# Substitutions in a minibinder against a SnoaL-like protein

The target is a SnoaL-like domain-containing protein from Chaetothyriales.

Target sequence: MSPLRDQILKTAQGYLDGLNDPGPDAAGVIALRTPDCTQRILPQNLQQPVHTNESYQAFMGAGSKLMVKPPKFAFDSEPLVDEHARKVVLHMLGKGESPSGPYNNEYFIILSTTDDGTKIKEVVEFLDSRAFTALIETFTKLTQESAAQS

Starting binder: GKLPERIKNLVILIASQNGLDPEDMIEKLAAAEDSGALVRALRELADKSENETMKKILRDLADYLEEKERRR

Predicted starting complex, target first:
Amino acid sequence: MSPLRDQILKTAQGYLDGLNDPGPDAAGVIALRTPDCTQRILPQNLQQPVHTNESYQAFMGAGSKLMVKPPKFAFDSEPLVDEHARKVVLHMLGKGESPSGPYNNEYFIILSTTDDGTKIKEVVEFLDSRAFTALIETFTKLTQESAAQS
Amino acid sequence: GKLPERIKNLVILIASQNGLDPEDMIEKLAAAEDSGALVRALRELADKSENETMKKILRDLADYLEEKERRR
């Protein structure tokens, strides 16, 4: 196995580790990223903006604080590396607990790395939009109920 | 009253999903001292959003909080 392929796999593992140990300000979710890294969240009908590191960190941090148990992520299959393209495809599962019960989501993610494979310069994330939308609705409903009880 | 943390995090989440500056919204929310200030911040965020579904959610929440205060 080539040193570049090994480095890309190491970077993919670091990406997963950062999602699972983000820290109090969710800095771990943007670990290993270049300063100009972008995150896309698909499918397109979710109308998500292209995220910067700052906006993605804020998005993930706020979401985590609204959960009962923040999601933990795992690869569901071996990462698929195209070292010539500097890309790795991840099949991931996310499992957590929302205020309305269990939250489960499933992802295909393409990480694009720098030429030496050590940093991430682009993330394209395709997720289960039904699960995503239901979670946002749960957060909104809970917030309305909390305001009514004050 | 103090701004509930849950509402702050929801606003940050929605701002980041709509390409709005979460740090600007965080600053406004951190300065909010009552539900009136929170209602204004939610409406400002809704006005800046280009996502019609999110605009409606934010406006409905603002309207809900405002109606609750009127009944006190």

However plausible they look, the structures and binding effects here are computed predictions, not measurements.

## The binder's first and fourth helices

With Q17V, the binder is predicted to hold the target about as well as before. The substitution trades a polar amide in helix 1 for a small hydrophobic branch, but neither version has a reliable placement, so we have no contacts to interpret. The starting binder remains our template, the design each mutant is built from and compared with.

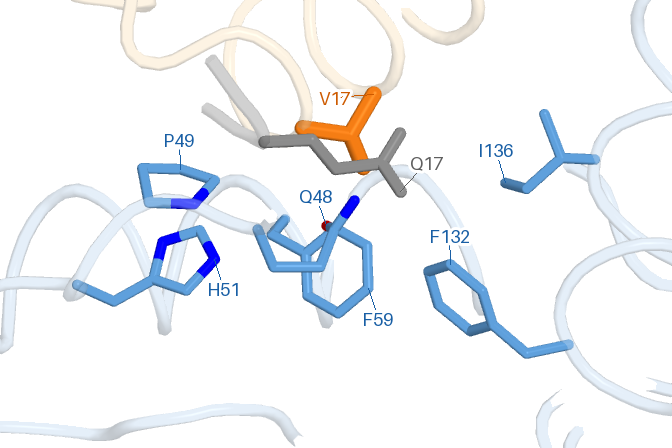
Q17V near target Gln48, Phe59 and Ile136, with the old side chain in gray, the new in orange and target residues in blue. Throughout, dashed lines are the polar contacts of just the one model drawn; a bond that most other predictions lack is treated as absent in the text.

Next comes the binder carrying Y64R, which outperforms the template in predicted binding. A placement now emerges, with the long, charged arginine in helix 4 just grazing target Gln144 and Ala148. So light a touch hardly explains the gain. This mutant becomes the template.

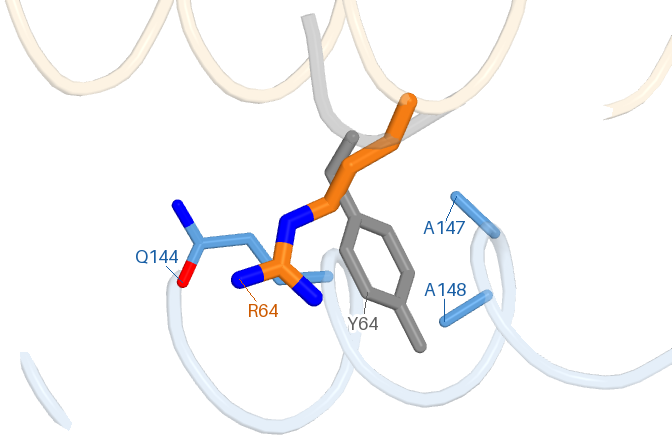
Y64R beside target Gln144, Ala147 and Ala148.

## Around binder position 13

In the L13E mutant, the modelled bond with the target is far weaker than in the template. The binder's Leu13, in helix 1, rests against target Phe59, Ala62, Ile136 and Phe139; with glutamate, no dependable pose remains. Burying a charge among these hydrophobic side chains probably costs too much.

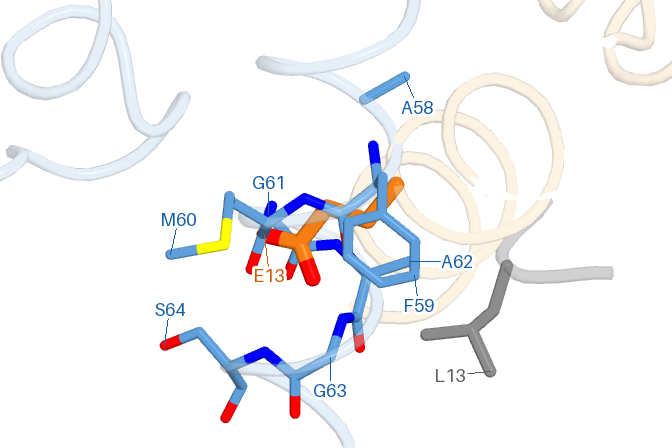
L13E laid onto the earlier design's pose, near target Phe59, Ala62 and Gly63.

R6F, L10I, L13I and L61Y together send predicted binding far below the template's. In the template, binder Arg6 lies against target Leu66 and Leu142, Leu10 against Phe139, Thr140 and Thr143, and Leu13 in its hydrophobic patch, while Leu61 brushes the target's last helix. The mutant's placement is uncertain. Isoleucine branches closer to the backbone than leucine and may fit poorly, but either new ring could also be responsible.

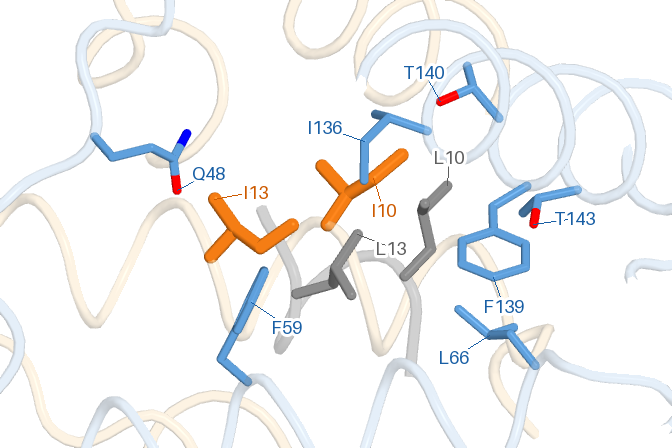
L13I and L10I laid onto the earlier design's pose, near target Phe59, Ile136 and Phe139.

The combined effect of L3N, L13F, M54L and I57L is better predicted binding. Binder Phe13 keeps the leucine's partners and also reaches target Gly63 and Leu66, so the larger ring plausibly fills the patch more fully. Binder residue 57 moves from target Thr140 to Thr143 and Gln144, while residues 3 and 54 make no lasting contact before or after. We cannot divide the credit, and all four enter the template.

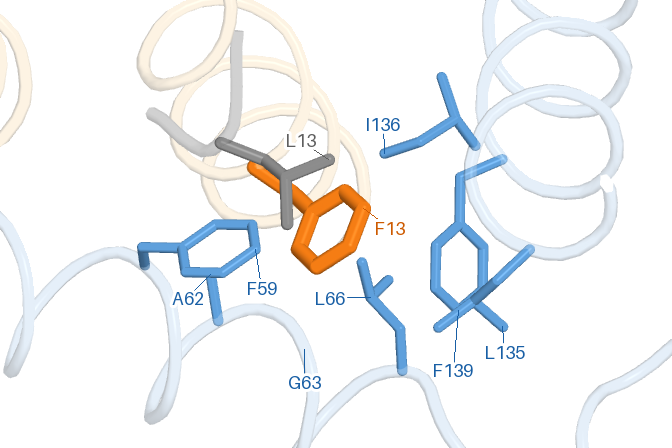
L13F among target Phe59, Leu66, Ile136 and Phe139.

With R6I, N9L, F13H and L61M, the binder may well bind far less avidly, and its modelled position becomes unreliable. In the template, binder Arg6 only skims the target, Asn9 lies against target Ala62, Lys65 and Leu66, and Leu61 against Thr143, Ser146 and Ala147. Histidine puts a smaller, polar ring where the binder's Phe13 enjoys hydrophobic surroundings, which makes it one suspect among four.

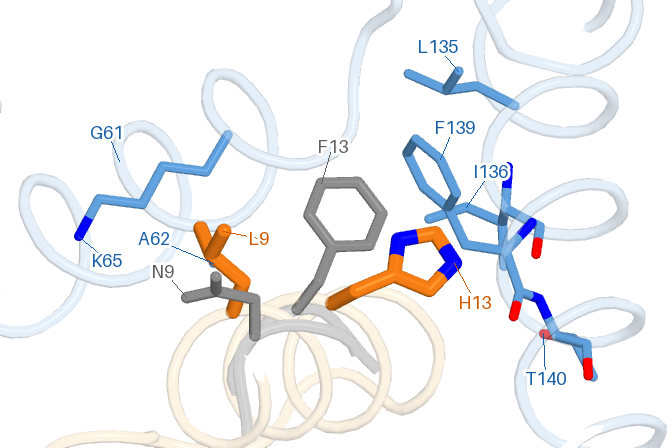
F13H and N9L laid onto the earlier design's pose, near target Ala62, Lys65 and Phe139.

Now take the binder carrying N9V, I12M, I14L and R64F, which falls far short of the template in predicted binding and finds no settled pose. The first three reshape helix 1 where it meets target Ala58, Ala62, Phe139 and their neighbours. Binder Arg64 has by now a hydrogen bond to the backbone of target Ala147, which a phenylalanine side chain cannot make. Either kind of disruption could matter.

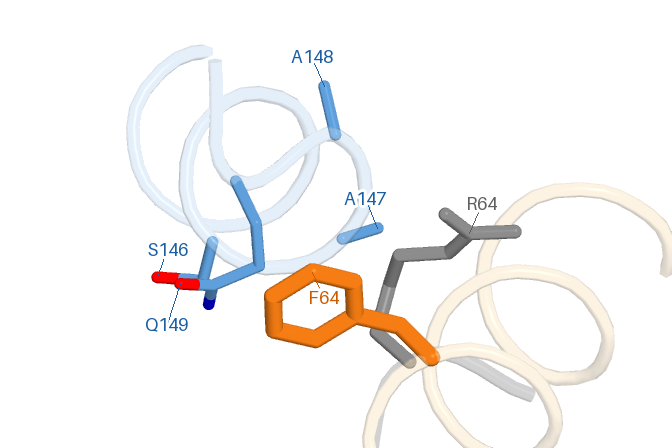
R64F laid onto the earlier design's pose, near target Ser146, Ala147 and Ala148.

In the mutant combining G1E, E5N, F13L and L61Y, the computed bond is far weaker, with no trustworthy placement. Binder Gly1 and Glu5 have no steady target partners, so suspicion falls on shrinking Phe13 and on putting a bulky ring against the target's last helix at position 61. Leucine at 13 supports a pose in an earlier template, so it may not be the whole explanation.

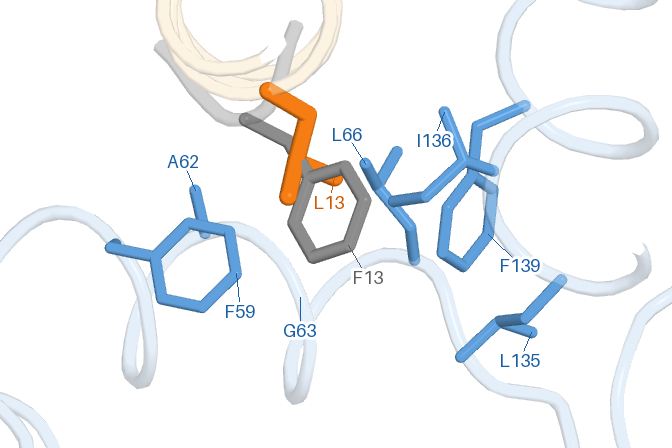
F13L among target Phe59, Leu66, Ile136 and Phe139.

## The middle of binder helix 1

L10V takes predicted binding down relative to the template. Binder Leu10 touches target Leu66, Phe139 and Leu142; valine keeps the first two and exchanges Leu142 for Thr143. Binder Asn3 and Leu65 pick up contacts, but Phe13 loses target Ile136, and Ile14 loses Phe139 and Thr140. The short, branched side chain seems to unsettle its neighbours' packing.

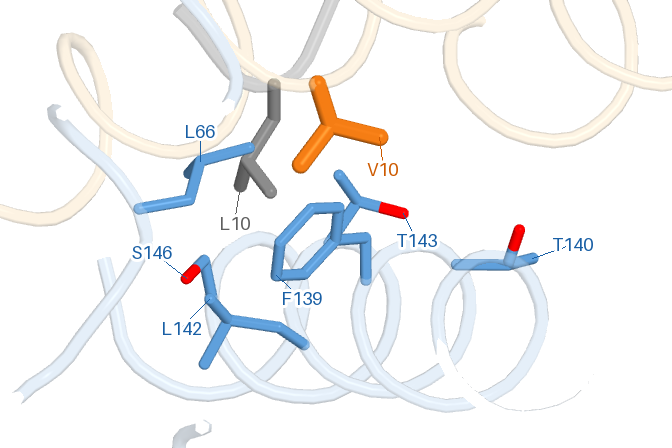
L10V near target Leu66, Phe139, Leu142 and Thr143.

The effect of I12L, F13H, L57V and K68E is a large drop in predicted binding, leaving the pose unresolved. In the template, binder Ile12 meets target Ala58 and Ala62, Leu57 meets Thr143 and Gln144, and Lys68 has no stable partner. Histidine again occupies position 13, consistent with that patch disfavouring polarity, although it is never tested alone.

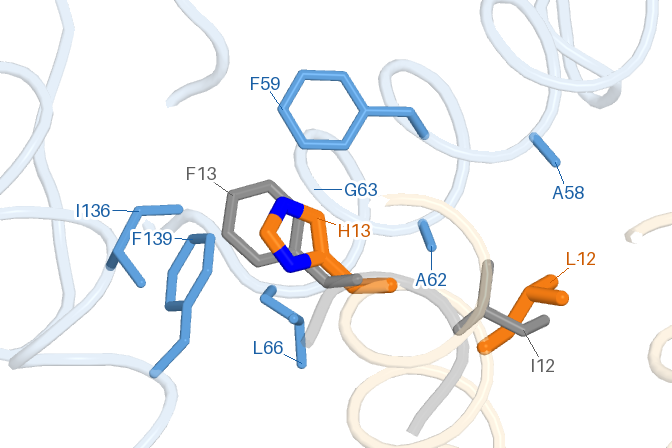
F13H and I12L near target Ala58, Phe59, Ala62 and Phe139.

With L10G, the binder is expected to bind far more avidly. Glycine gives up the leucine's packing and only brushes target Leu66 and Thr143, and the pose shifts. Binder Asn3 now reaches target Ser146, and Ile7 reaches Ser146 and Ala147, while Ile14, Gln17 and Ile26 shed contacts. Since valine lowers predicted binding, smaller is not simply better: perhaps only removing the side chain altogether lets helix 1 reseat. Gly10 joins the template.

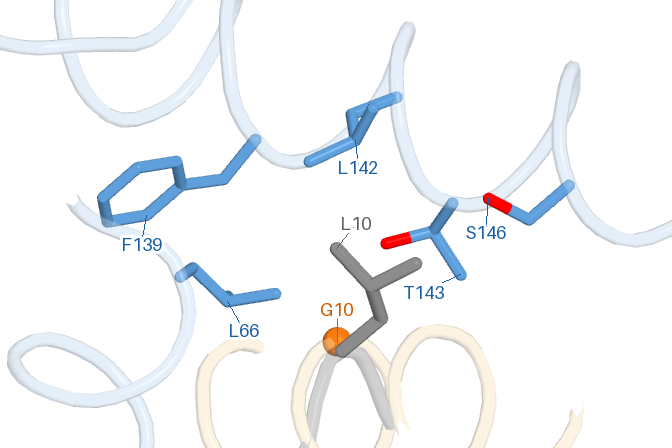
L10G near target Leu66, Phe139, Thr143 and Ser146.

## Binder helix 2 and the edges of the hydrophobic patch

Next is the binder carrying I14V, P22Y, R64Q and L65V, which outperforms the template in predicted binding. In helix 2, proline touches target Glu54 and Ser55, whereas Tyr22 spreads its ring across Pro49, His51, Ser55 and Phe59. Binder Val14 adds target Phe139 to Thr140. The hydrogen bond from binder residue 64 moves from the backbone of target Gln144 to that of Ala148, and residue 65 still just grazes Ala147.

Elsewhere, binder Phe13 gains target Phe132 and Leu135, and Ser16 replaces Gln17 as the hydrogen-bond partner of target Gln48. The broader aromatic packing may help, but this mutant cannot apportion credit. All four substitutions are carried forward.

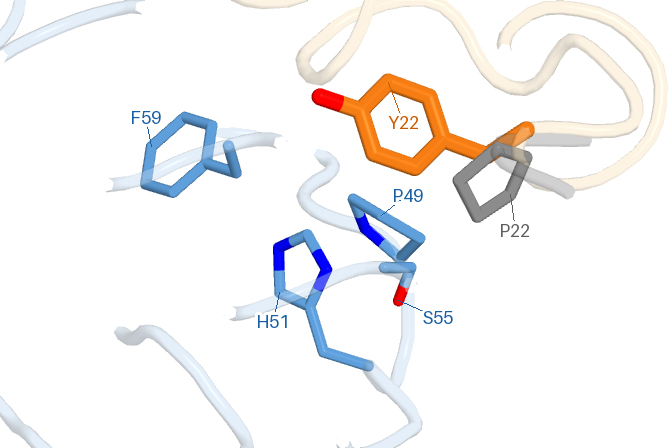
P22Y, with the old binder laid onto the new pose, near target Pro49, His51, Ser55 and Phe59.

In the Q17V mutant of this template, the predicted bond is far weaker. Binder Gln17 touches target Ile136; valine keeps that contact, adds Phe59 and Phe132, and forms a backbone hydrogen bond to Gln48. But binder Phe13 loses target Phe132 and Leu135, and Val14 loses Phe139. Valine apparently gains at its neighbours' expense, a cost that may not arise in the starting binder, which has no defined pose.

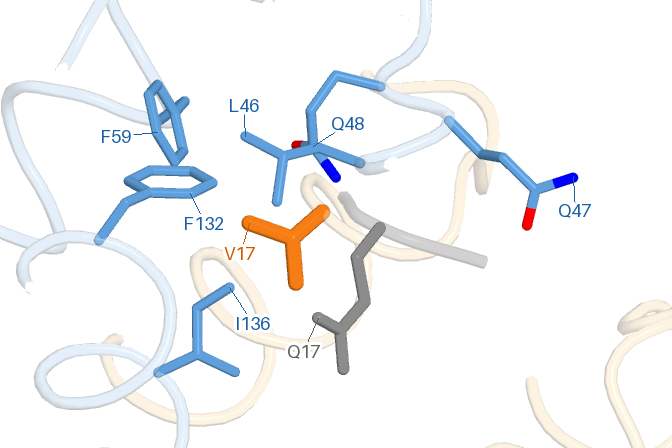
Q17V near target Gln48, Phe59, Phe132 and Ile136.

R6E, Q17M, Q64E and K68R send predicted binding far below the template's, although the contacts change little. Binder residue 6 stays on target Leu142 and now hydrogen-bonds to Ser146, Met17 stays on Ile136, and Arg68 keeps the lysine's contacts with Gln149 and Ser150. Binder Glu64 loses the hydrogen bond to the backbone of target Ala148. That loss and the added negative charge may contribute, but the contacts scarcely explain so large a fall.

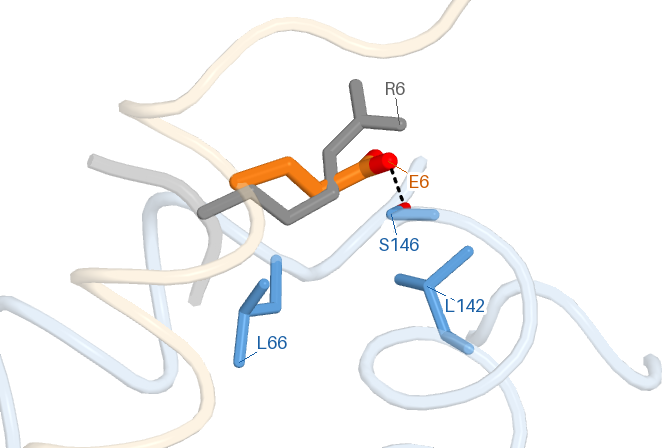
R6E near target Leu66, Leu142 and Ser146.

The effect of R6K, V14W, S16L and Q64V is much poorer predicted binding. Binder Lys6 touches target Leu142 and Ser146 more lightly than arginine, and bulky Trp14 loses Phe139 and only skims Thr140. Binder Leu16 gains target Ala58, but neither it nor Val64 has the polar side chain for the old hydrogen bonds to Gln48 and Ala148. Binder Phe13 and Tyr22 also lose partners, so the damage may be shared.

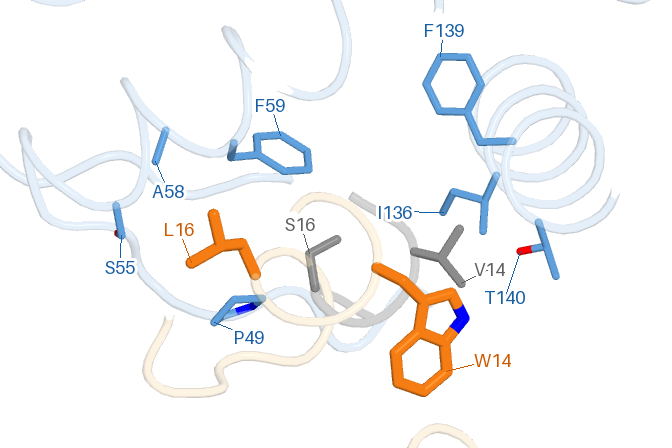
S16L and V14W near target Ala58, Phe59, Phe139 and Thr140.

## Binder helix 4 and the target's last helix

With Q64R, the binder may well bind far less avidly. Arginine keeps the glutamine's contacts with target Ala147 and Ala148 but hydrogen-bonds to the backbone of Gln144 instead of Ala148. Despite some gains elsewhere, binder Phe13 loses target Phe132 and Leu135, and Val14 loses Phe139. Arginine improves on tyrosine in the starting binder, yet here the shorter, neutral glutamine seems to seat the whole binder better.

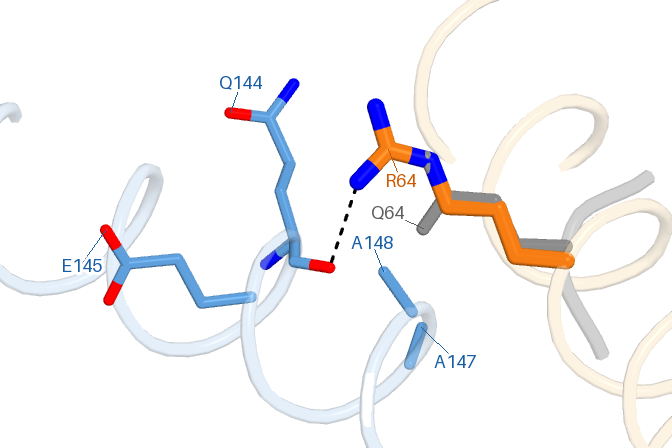
Q64R near target Gln144, Ala147 and Ala148.

Now consider the binder carrying L61Y, which falls far behind the template in predicted binding. Binder Leu61 fits against target Thr143 and Gln144; with tyrosine, the binder cannot be placed reliably. The rigid ring is probably too bulky here, which may also contribute to the falls in the earlier mutants containing it.

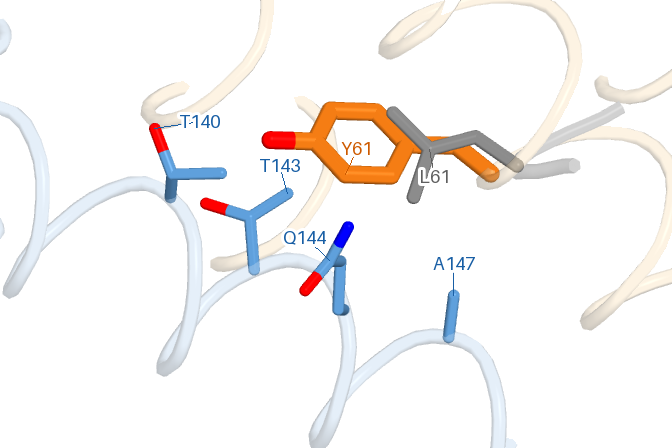
L61Y near target Thr140, Thr143, Gln144 and Ala147.

## What this target wants

The best design is the template formed by I14V, P22Y, R64Q and L65V, which also retains L3N, L10G, L13F, M54L and I57L. It has a confidently modelled interface and is predicted to bind far better than the starting binder.

Final binder: GKNPERIKNGVIFVASQNGLDYEDMIEKLAAAEDSGALVRALRELADKSENETLKKLLRDLADQVEEKERRR

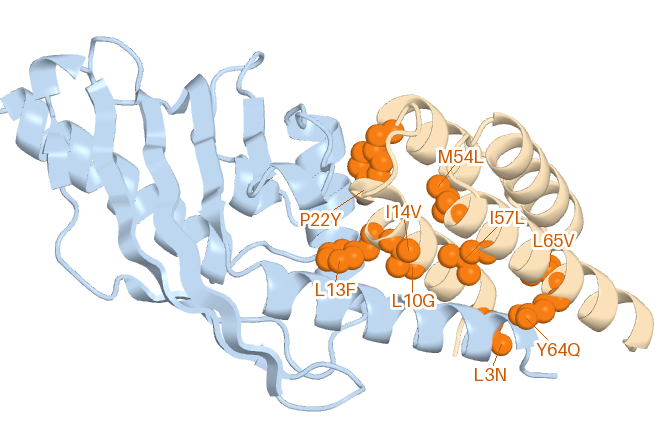
The whole final complex, target in pale blue and binder in pale orange, with side chains that differ from the start as orange spheres.

The predictions favor a large hydrophobic residue at binder position 13, here phenylalanine, among target Phe59, Phe132, Leu135, Ile136 and Phe139. Around it, they favor glycine at 10 and glutamine over valine at 17. In helix 4, they favor leucine at 61 and glutamine at 64, hydrogen-bonded to the backbone of target Ala148.

The final model also uses a compact Val14 against target Phe139, an aromatic Tyr22 over Pro49 and His51, and hydrogen bonds from binder Ser16 to target Gln48 and binder Lys68 to the backbone of target Gln149. These positions, like Phe13, never receive their side chains in a single-substitution test, so their individual value is less certain.

The predictions argue against glutamate and probably histidine at 13, valine at 10, tyrosine at 61 and, in this pose, arginine at 64. Above all, they disfavor substitutions that gain local contacts while pulling the binder's Phe13 and Val14 away from the target's hydrophobic patch.